Substitutions in a minibinder against a TonB C-terminal domain

The target is the TonB C-terminal domain-containing protein from Sandaracinus amylolyticus.

Target sequence: MPEGEEEDVLMDAYAAHVRRYIREYYIRRAQMCFDHESRVDQQAVRGTVVIGFTIQGSGEVTGAQIERNTTGRDALAACLQRQVEDWRLPRPPEGVDELPMQMPFSR

Starting binder sequence: SIKKLEKEIDELNDKIMEIQGGSVLNLSDPNSKLPRYFQSFKERRKAKKYFKELREKKKELKAEKAKAAAQ

Predicted starting complex, target first:
Amino acid sequence: MPEGEEEDVLMDAYAAHVRRYIREYYIRRAQMCFDHESRVDQQAVRGTVVIGFTIQGSGEVTGAQIERNTTGRDALAACLQRQVEDWRLPRPPEGVDELPMQMPFSR
Amino acid sequence: SIKKLEKEIDELNDKIMEIQGGSVLNLSDPNSKLPRYFQSFKERRKAKKYFKELREKKKELKAEKAKAAAQ
């Protein structure tokens, strides 16, 4: 079996693990950013904020940046960036040093 | 120009999101699908190229904005 296919299986399992971890530990914090901004002007927030970041081999998240913000709310994007900066995620498979990713948040 | 670089950055971001499957974390839907990570070797090689280009274009944009602000 080609080595690339074995890596693909490991990365698929890792991706699934990361998705479950984010859903379990971090979704509520992201919701709080949106809820706070809705209360500021008593209007529902609509649109998408995309945060780019890098998962390090240690599971540490680095380089959280606002890549796109269609909500018109700079404070919302800053709130989400701050949340992602503090993320700790499962370690990638051995031998993987850096995994860049983008996460779109919407309501 | 600044506008050209901003357009190129948007296009790179679109390409990255397309490879990730276009998923958006919809906070109103508890069953919302999260973006997948780049799951095939070919996708990971493409993503690495796009992220490198993105970083380079962002450096260029920052330099152009600094130049314009100095005028």

All structures and binding effects described here are computed predictions rather than laboratory measurements.

1. The first round combines N13Y, S40P and F51M in the starting design, our initial template. Binder Asn13 hydrogen-bonds to target Gln102, Ser40 grazes target Asp8, and Phe51 lies against the target strand at Pro100, Met101 and Gln102. Under these substitutions, predicted affinity moves sharply downward. No reliable bound structure emerges, and the loss cannot be assigned to any one change.

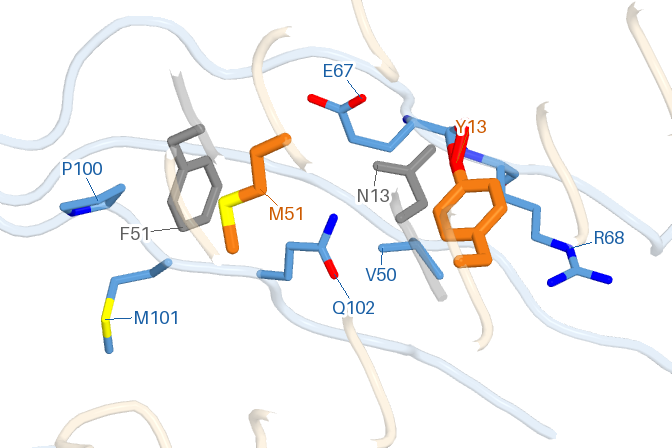
N13Y and F51M near target Glu67, Arg68 and Pro100 to Gln102, with old side chains in gray, new ones in orange and target residues in blue. The close-ups each come from a single predicted structure, whose polar contacts are dashed; the text counts only contacts that most of the models share.

2. S23N alters a binder loop serine that only brushes target Pro104. It seems that S23N, placed in the template, is favorable to predicted binding. Asparagine touches Pro104 just as lightly, so the contacts do not explain the gain. This variant becomes the template.

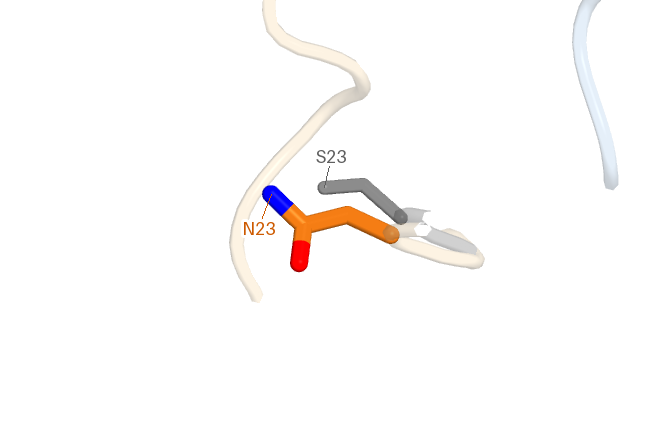
S23N, with no target residue near enough to be drawn.

3. Y37A removes a loop ring that rests against target Arg19, Met101 and Met103. The predicted affinity conferred by Y37A trails that of the template. Alanine reaches only Met101, and binder Leu25 and Arg36 lose hydrogen bonds from their backbones, although Ser28 and Phe38 gain contacts. A methyl group is probably too small for this space between the target's helix and strand.

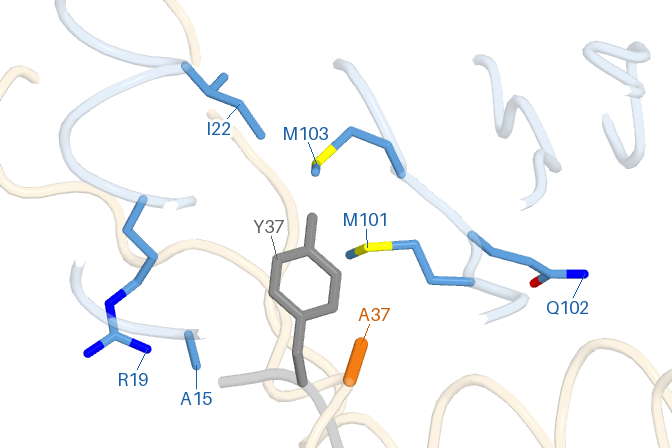
Y37A among target Arg19, Ile22, Met101 and Met103.

4. This round joins D10T, S40E and R44E. The backbone of binder Asp10 hydrogen-bonds to target Arg68, and Ser40 skims target Asp8. Arg44 forms salt bridges with target Glu7 and Asp8 and touches Met11. The computed binding outcome, with the template as the point of comparison, is a heavy loss. The complex cannot be modelled with confidence. New glutamates beside an acidic target helix may be repelled, though no substitution is isolated.

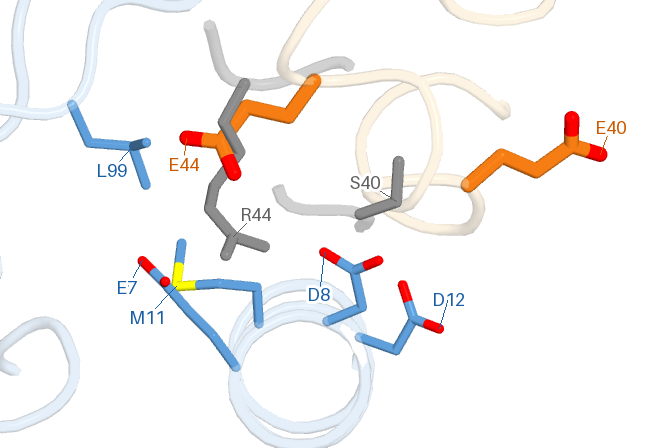
R44E and S40E beside target Glu7, Asp8, Met11 and Asp12.

5. N13M, S40P and F51Y enter together. Binder Asn13 hydrogen-bonds to target Gln102 and the Glu67 backbone, Ser40 lightly meets target Asp8, and Phe51 covers target Pro100 to Gln102. For this variant, the predicted strength of binding shrinks drastically, and its placement on the target is uncertain. The same positions change as in round 1, so lost asparagine bonds, a proline-constrained loop and a poorer fit at 51 all remain possible causes.

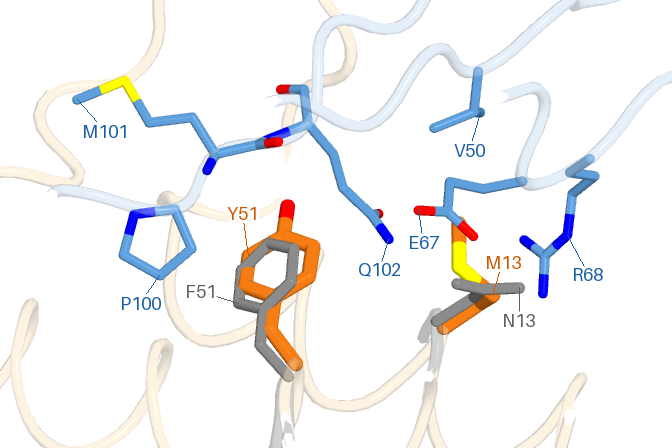
F51Y and N13M, laid onto the template's pose, near target Glu67, Arg68 and Pro100 to Gln102.

6. N26Q lengthens a loop residue in slight contact with target Ser106 and Arg107. Under N26Q, the modelled affinity moves downward. Glutamine keeps the same faint contacts. Binder Tyr37 and Phe38 gain interactions, while the backbones of Leu25 and Arg36 lose hydrogen bonds to target Ser106 and Arg19. The longer side chain may shift how the loop sits.

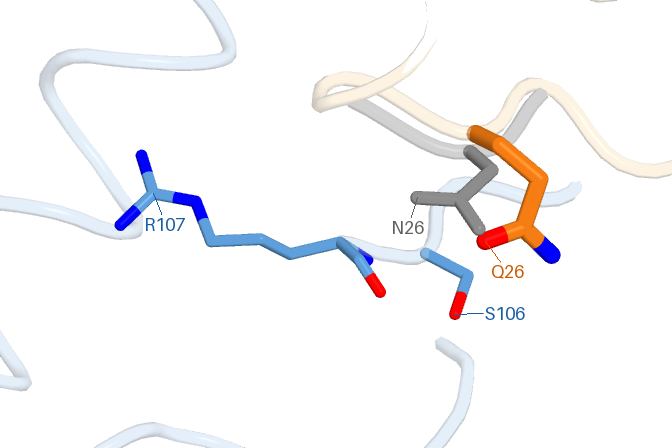
N26Q next to target Ser106 and Arg107.

7. Q39L replaces a loop glutamine at the fringe of target Asp8 and Asp12. In the prediction, Q39L appears unfavorable to binding when placed in the template. Leucine retains only a glancing contact with Asp8. A nonpolar side chain plausibly suits these carboxylates less well than an amide does.

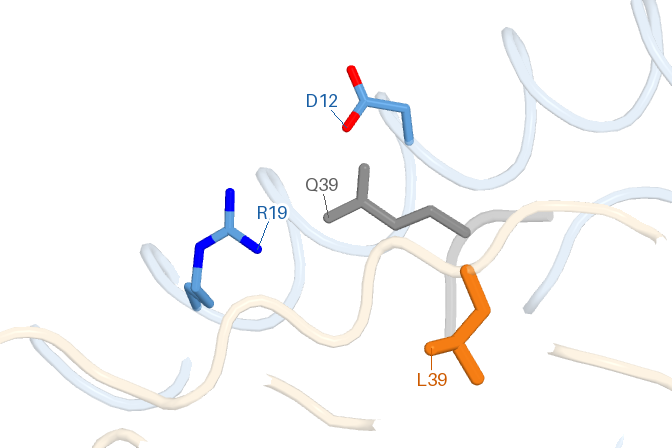
Q39L near target Asp12 and Arg19.

8. L34E puts a charge in place of a loop leucine nestled among target Arg19, Ile22, Arg23 and Met103. The predicted affinity conferred by L34E trails that of the template by a wide margin, and no dependable binding mode is found. Despite the arginines, this site probably acts as a hydrophobic pocket, lined by their aliphatic stems, where burying a carboxylate is costly.

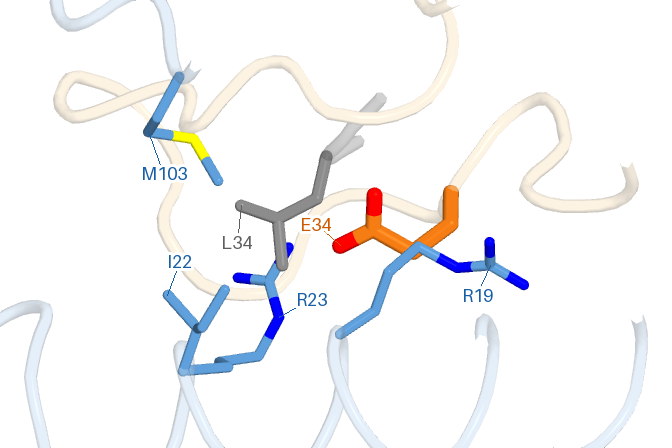
L34E, laid onto the template's pose, among target Arg19, Ile22, Arg23 and Met103.

9. This round combines L27F, Y37L and F41I. Binder Leu27 sits against target Ala30, Gln31 and Phe34, with its backbone bonded to Gln31 and Ser106. Tyr37 contacts target Arg19, Met101 and Met103, while Phe41 touches target Glu3 and bonds through its backbone to Asp8. Relative to the template, the predicted outcome is a loss. Phe27 adds target Phe105 but gives up the Gln31 bond, and Ile41 shifts to target Gly4 and Glu7. Leu37 keeps only Met101, as alanine did, so the missing ring may contribute.

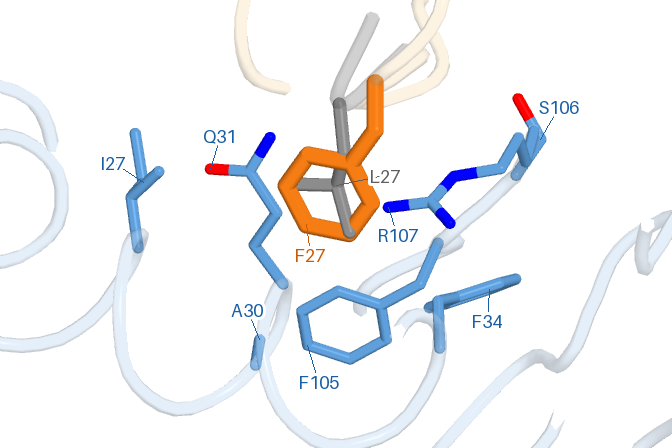
L27F among target Ile27, Ala30, Gln31, Phe34 and Phe105.

10. K58R changes a lysine in the binder's second helix that hydrogen-bonds to target Gln65 and forms a salt bridge with Glu67. For the K58R variant, the computed strength of binding persists. Arginine loses the Gln65 bond but keeps the salt bridge and leans on Glu67, suggesting that either positive side chain serves. The template retains lysine.

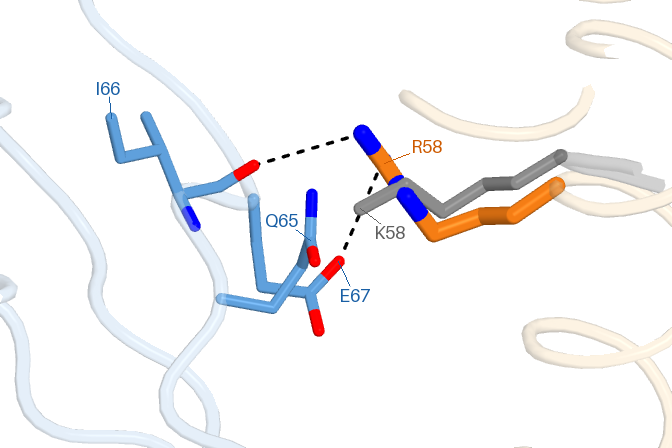
K58R facing target Gln65, Ile66 and Glu67.

11. L34M, Y37W and R44M are made together. Binder Leu34 occupies the site formed by target Arg19, Ile22, Arg23 and Met103, and Tyr37 meets target Arg19, Met101 and Met103. Arg44 pairs with target Glu7 and Asp8 and touches Met11. Under these substitutions, predicted affinity moves upward. Met34 keeps leucine's partners, while Trp37 adds target Val18, Ile22 and a hydrogen bond to the Gln102 backbone. Met44 trades its salt bridges for a nonpolar patch of target Met11, Val96 and Leu99, which binder Phe38 also joins. Broader hydrophobic burial may account for the gain, and all three changes enter the template.

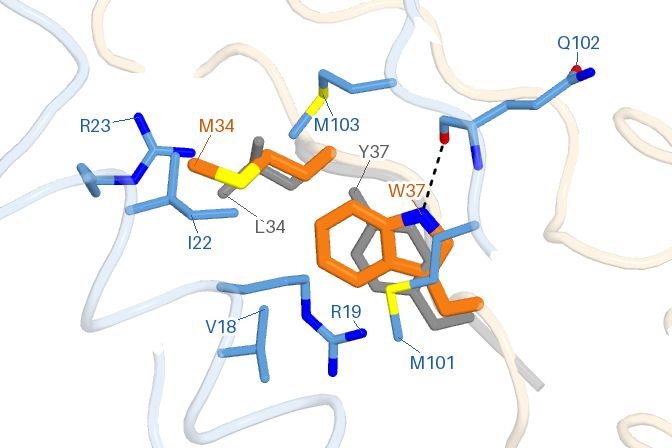
Y37W and L34M against target Val18, Arg19, Ile22, Arg23, Met101 and Met103.

12. Next come L25F, L54W and R55V. Binder Leu25 lies among target Ile27, Met103 and Phe105, with backbone bonds to Pro104 and Ser106. Leu54 grazes target Glu67 and Gln102, and Arg55 has no lasting partner. Placed in the template, this set seems strongly unfavorable to predicted binding. The model yields no trustworthy complex. A ring at 25 might disrupt the backbone pairing, but the other changes could also be responsible.

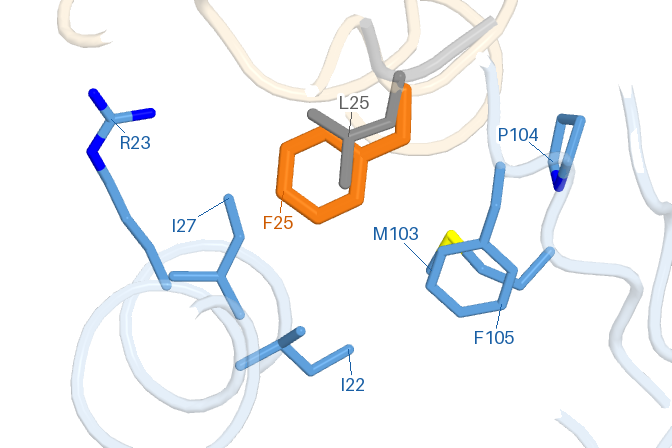
L25F beside target Ile22, Ile27, Met103 and Phe105.

13. W37Y restores tyrosine where tryptophan contacts target Val18, Arg19, Ile22, Met101 and Met103 and bonds to the Gln102 backbone. The predicted affinity conferred by W37Y exceeds that of the template. Tyrosine keeps Arg19, Met101 and the hydrogen bond, while binder Pro35 regains target Met103 and Phe38 reaches Met101. The smaller ring may let its neighbors settle. This becomes the template. It also suggests that the gain in round 11 comes from L34M, R44M or both.

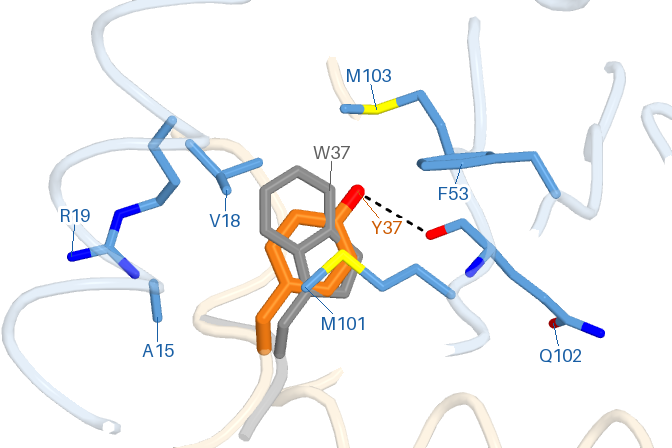
W37Y between target Val18, Arg19, Met101 and Met103.

14. This round joins D14M, F51Y and R55G. Binder Asp14 forms a salt bridge with target Arg68, Phe51 rests on target Pro100 to Gln102, and Arg55 makes no stable contact. Against the template, the predicted binding outcome is a severe loss, with no credible docked arrangement. Methionine cannot form the salt bridge, glycine tends to weaken helices, and the added hydroxyl may fit poorly. These effects cannot be separated.

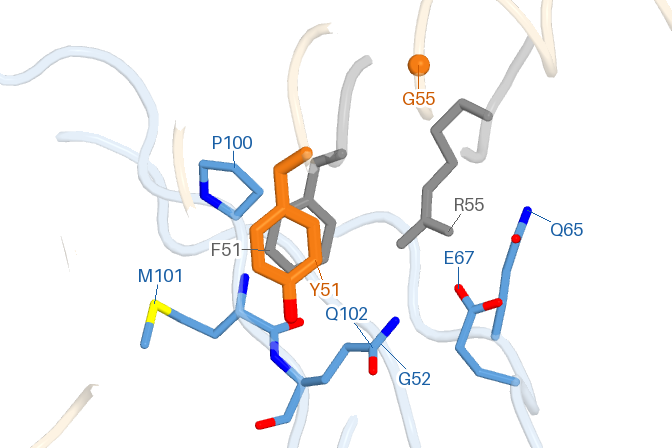
F51Y and R55G near target Gln65, Glu67 and Pro100 to Gln102.

15. V24M extends a loop valine that touches target Pro104. For the V24M variant, the predicted strength of binding shrinks greatly. Methionine reaches target Thr48 and Ser106 as well, and binder Leu27 gains target Phe105, while Ser28 leaves target Arg107. The wider contact does not explain the drop. Compact, branched valine may better hold the backbone that pairs with the target.

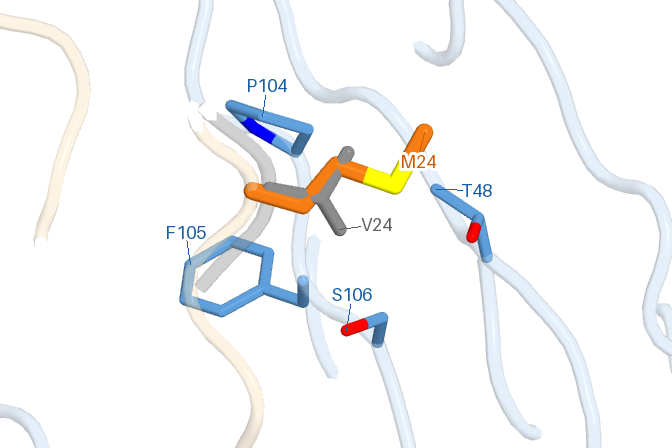
V24M near target Thr48, Pro104 and Ser106.

16. Y37F deletes the hydroxyl from a tyrosine that contacts target Arg19 and Met101 and bonds to the Gln102 backbone. Under Y37F, modelled affinity hardly moves. Phenylalanine loses the bond but adds target Val18, Ile22 and Met103. Taken with the earlier variants, this suggests that a six-membered aromatic ring matters more than the hydroxyl. Tyrosine stays in the template.

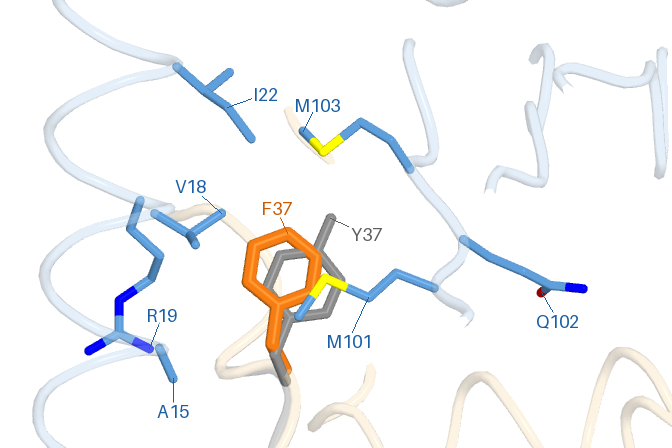
Y37F among target Val18, Arg19, Ile22, Met101 and Met103.

17. S32P replaces a loop serine whose backbone hydrogen-bonds to target Arg23. It seems that S32P is highly unfavorable to predicted binding. That bond survives, and binder Asn31 also engages Arg23. However, binder Met34 loses target Ile27, Ser28 loses Arg107, and Leu25 loses a bond to Ser106. Proline's restricted backbone probably distorts the surrounding loop.

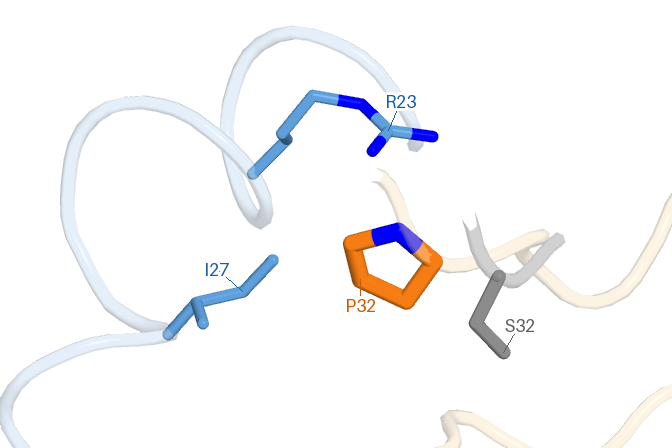
S32P near target Arg23 and Ile27.

18. R36K changes a loop arginine that hydrogen-bonds to target Arg19 through its backbone. The predicted affinity conferred by R36K roughly equals that of the template. Lysine preserves the bond, as expected for a main-chain interaction. Binder Leu25 loses a bond to target Ser106 here too, so that loss alone is unlikely to explain earlier declines. The template keeps arginine.

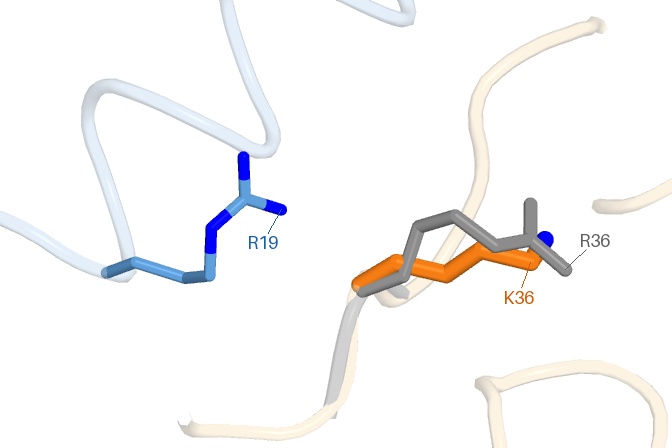
R36K beside target Arg19.

19. I16R, L25I and L27V are combined. Binder Ile16 rests against target Gln102. Leu25 contacts target Ile27, Met103 and Phe105, Leu27 contacts target Ala30, Gln31 and Phe34, and both leucines pair with the target's backbone. Compared with the template, the computed outcome is a large loss, and the bound position is unresolved. Branching near the backbone may spoil the leucines' fit, or arginine may be poorly accommodated at 16.

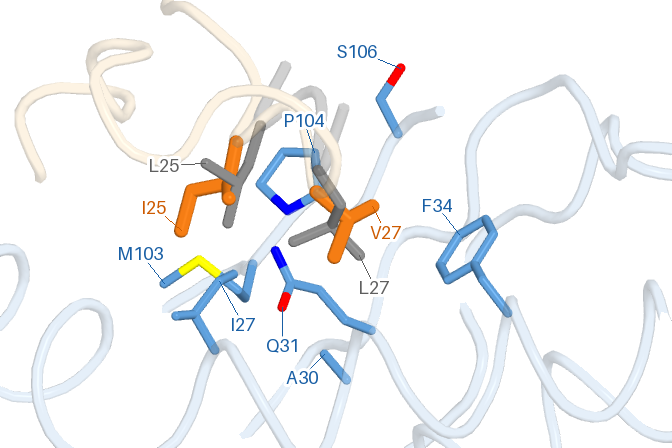
L27V and L25I near target Ile27, Ala30, Gln31, Phe34, Met103 and Ser106.

The best design is the template from round 13, carrying S23N, L34M and R44M. It has a confidently modelled interface and is predicted to bind far better than the starting design.

Final binder sequence: SIKKLEKEIDELNDKIMEIQGGNVLNLSDPNSKMPRYFQSFKEMRKAKKYFKELREKKKELKAEKAKAAAQ

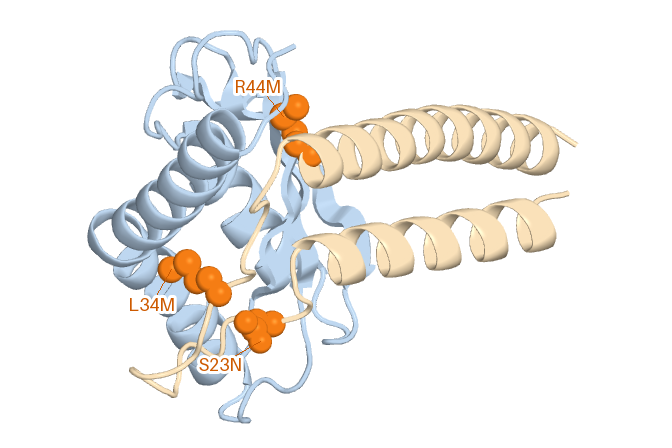
The final complex, with the target in pale blue, the binder in pale orange and side chains that differ from the start as orange spheres.

For this target, the predictions favor a binder loop that pairs its backbone with target Pro104 and Ser106 and sets nonpolar side chains against the adjacent helices and strand. That means compact valine at binder position 24, leucine or methionine at 34, and tyrosine or phenylalanine at 37. Leucines at 25 and 27 anchor the loop, although they are only tested in combinations. Methionines at 34 and 44 are favored as a pair, with Met44 joining Phe38 and Phe41 around target Met11, Val96 and Leu99. Asparagine is preferred at 23 and 26, and glutamine at 39.

Along the binder's helices, the modelled interface uses Phe51 against target Pro100 to Gln102, polar Asn13 at Gln102, acidic Asp14 at Arg68, and lysine or arginine at 58 opposite Glu67. The predictions argue against glutamate at 34, proline at 32, methionine at 24, leucine at 39, and alanine or tryptophan at 37, and less conclusively against added acids near target Glu7 and Asp8.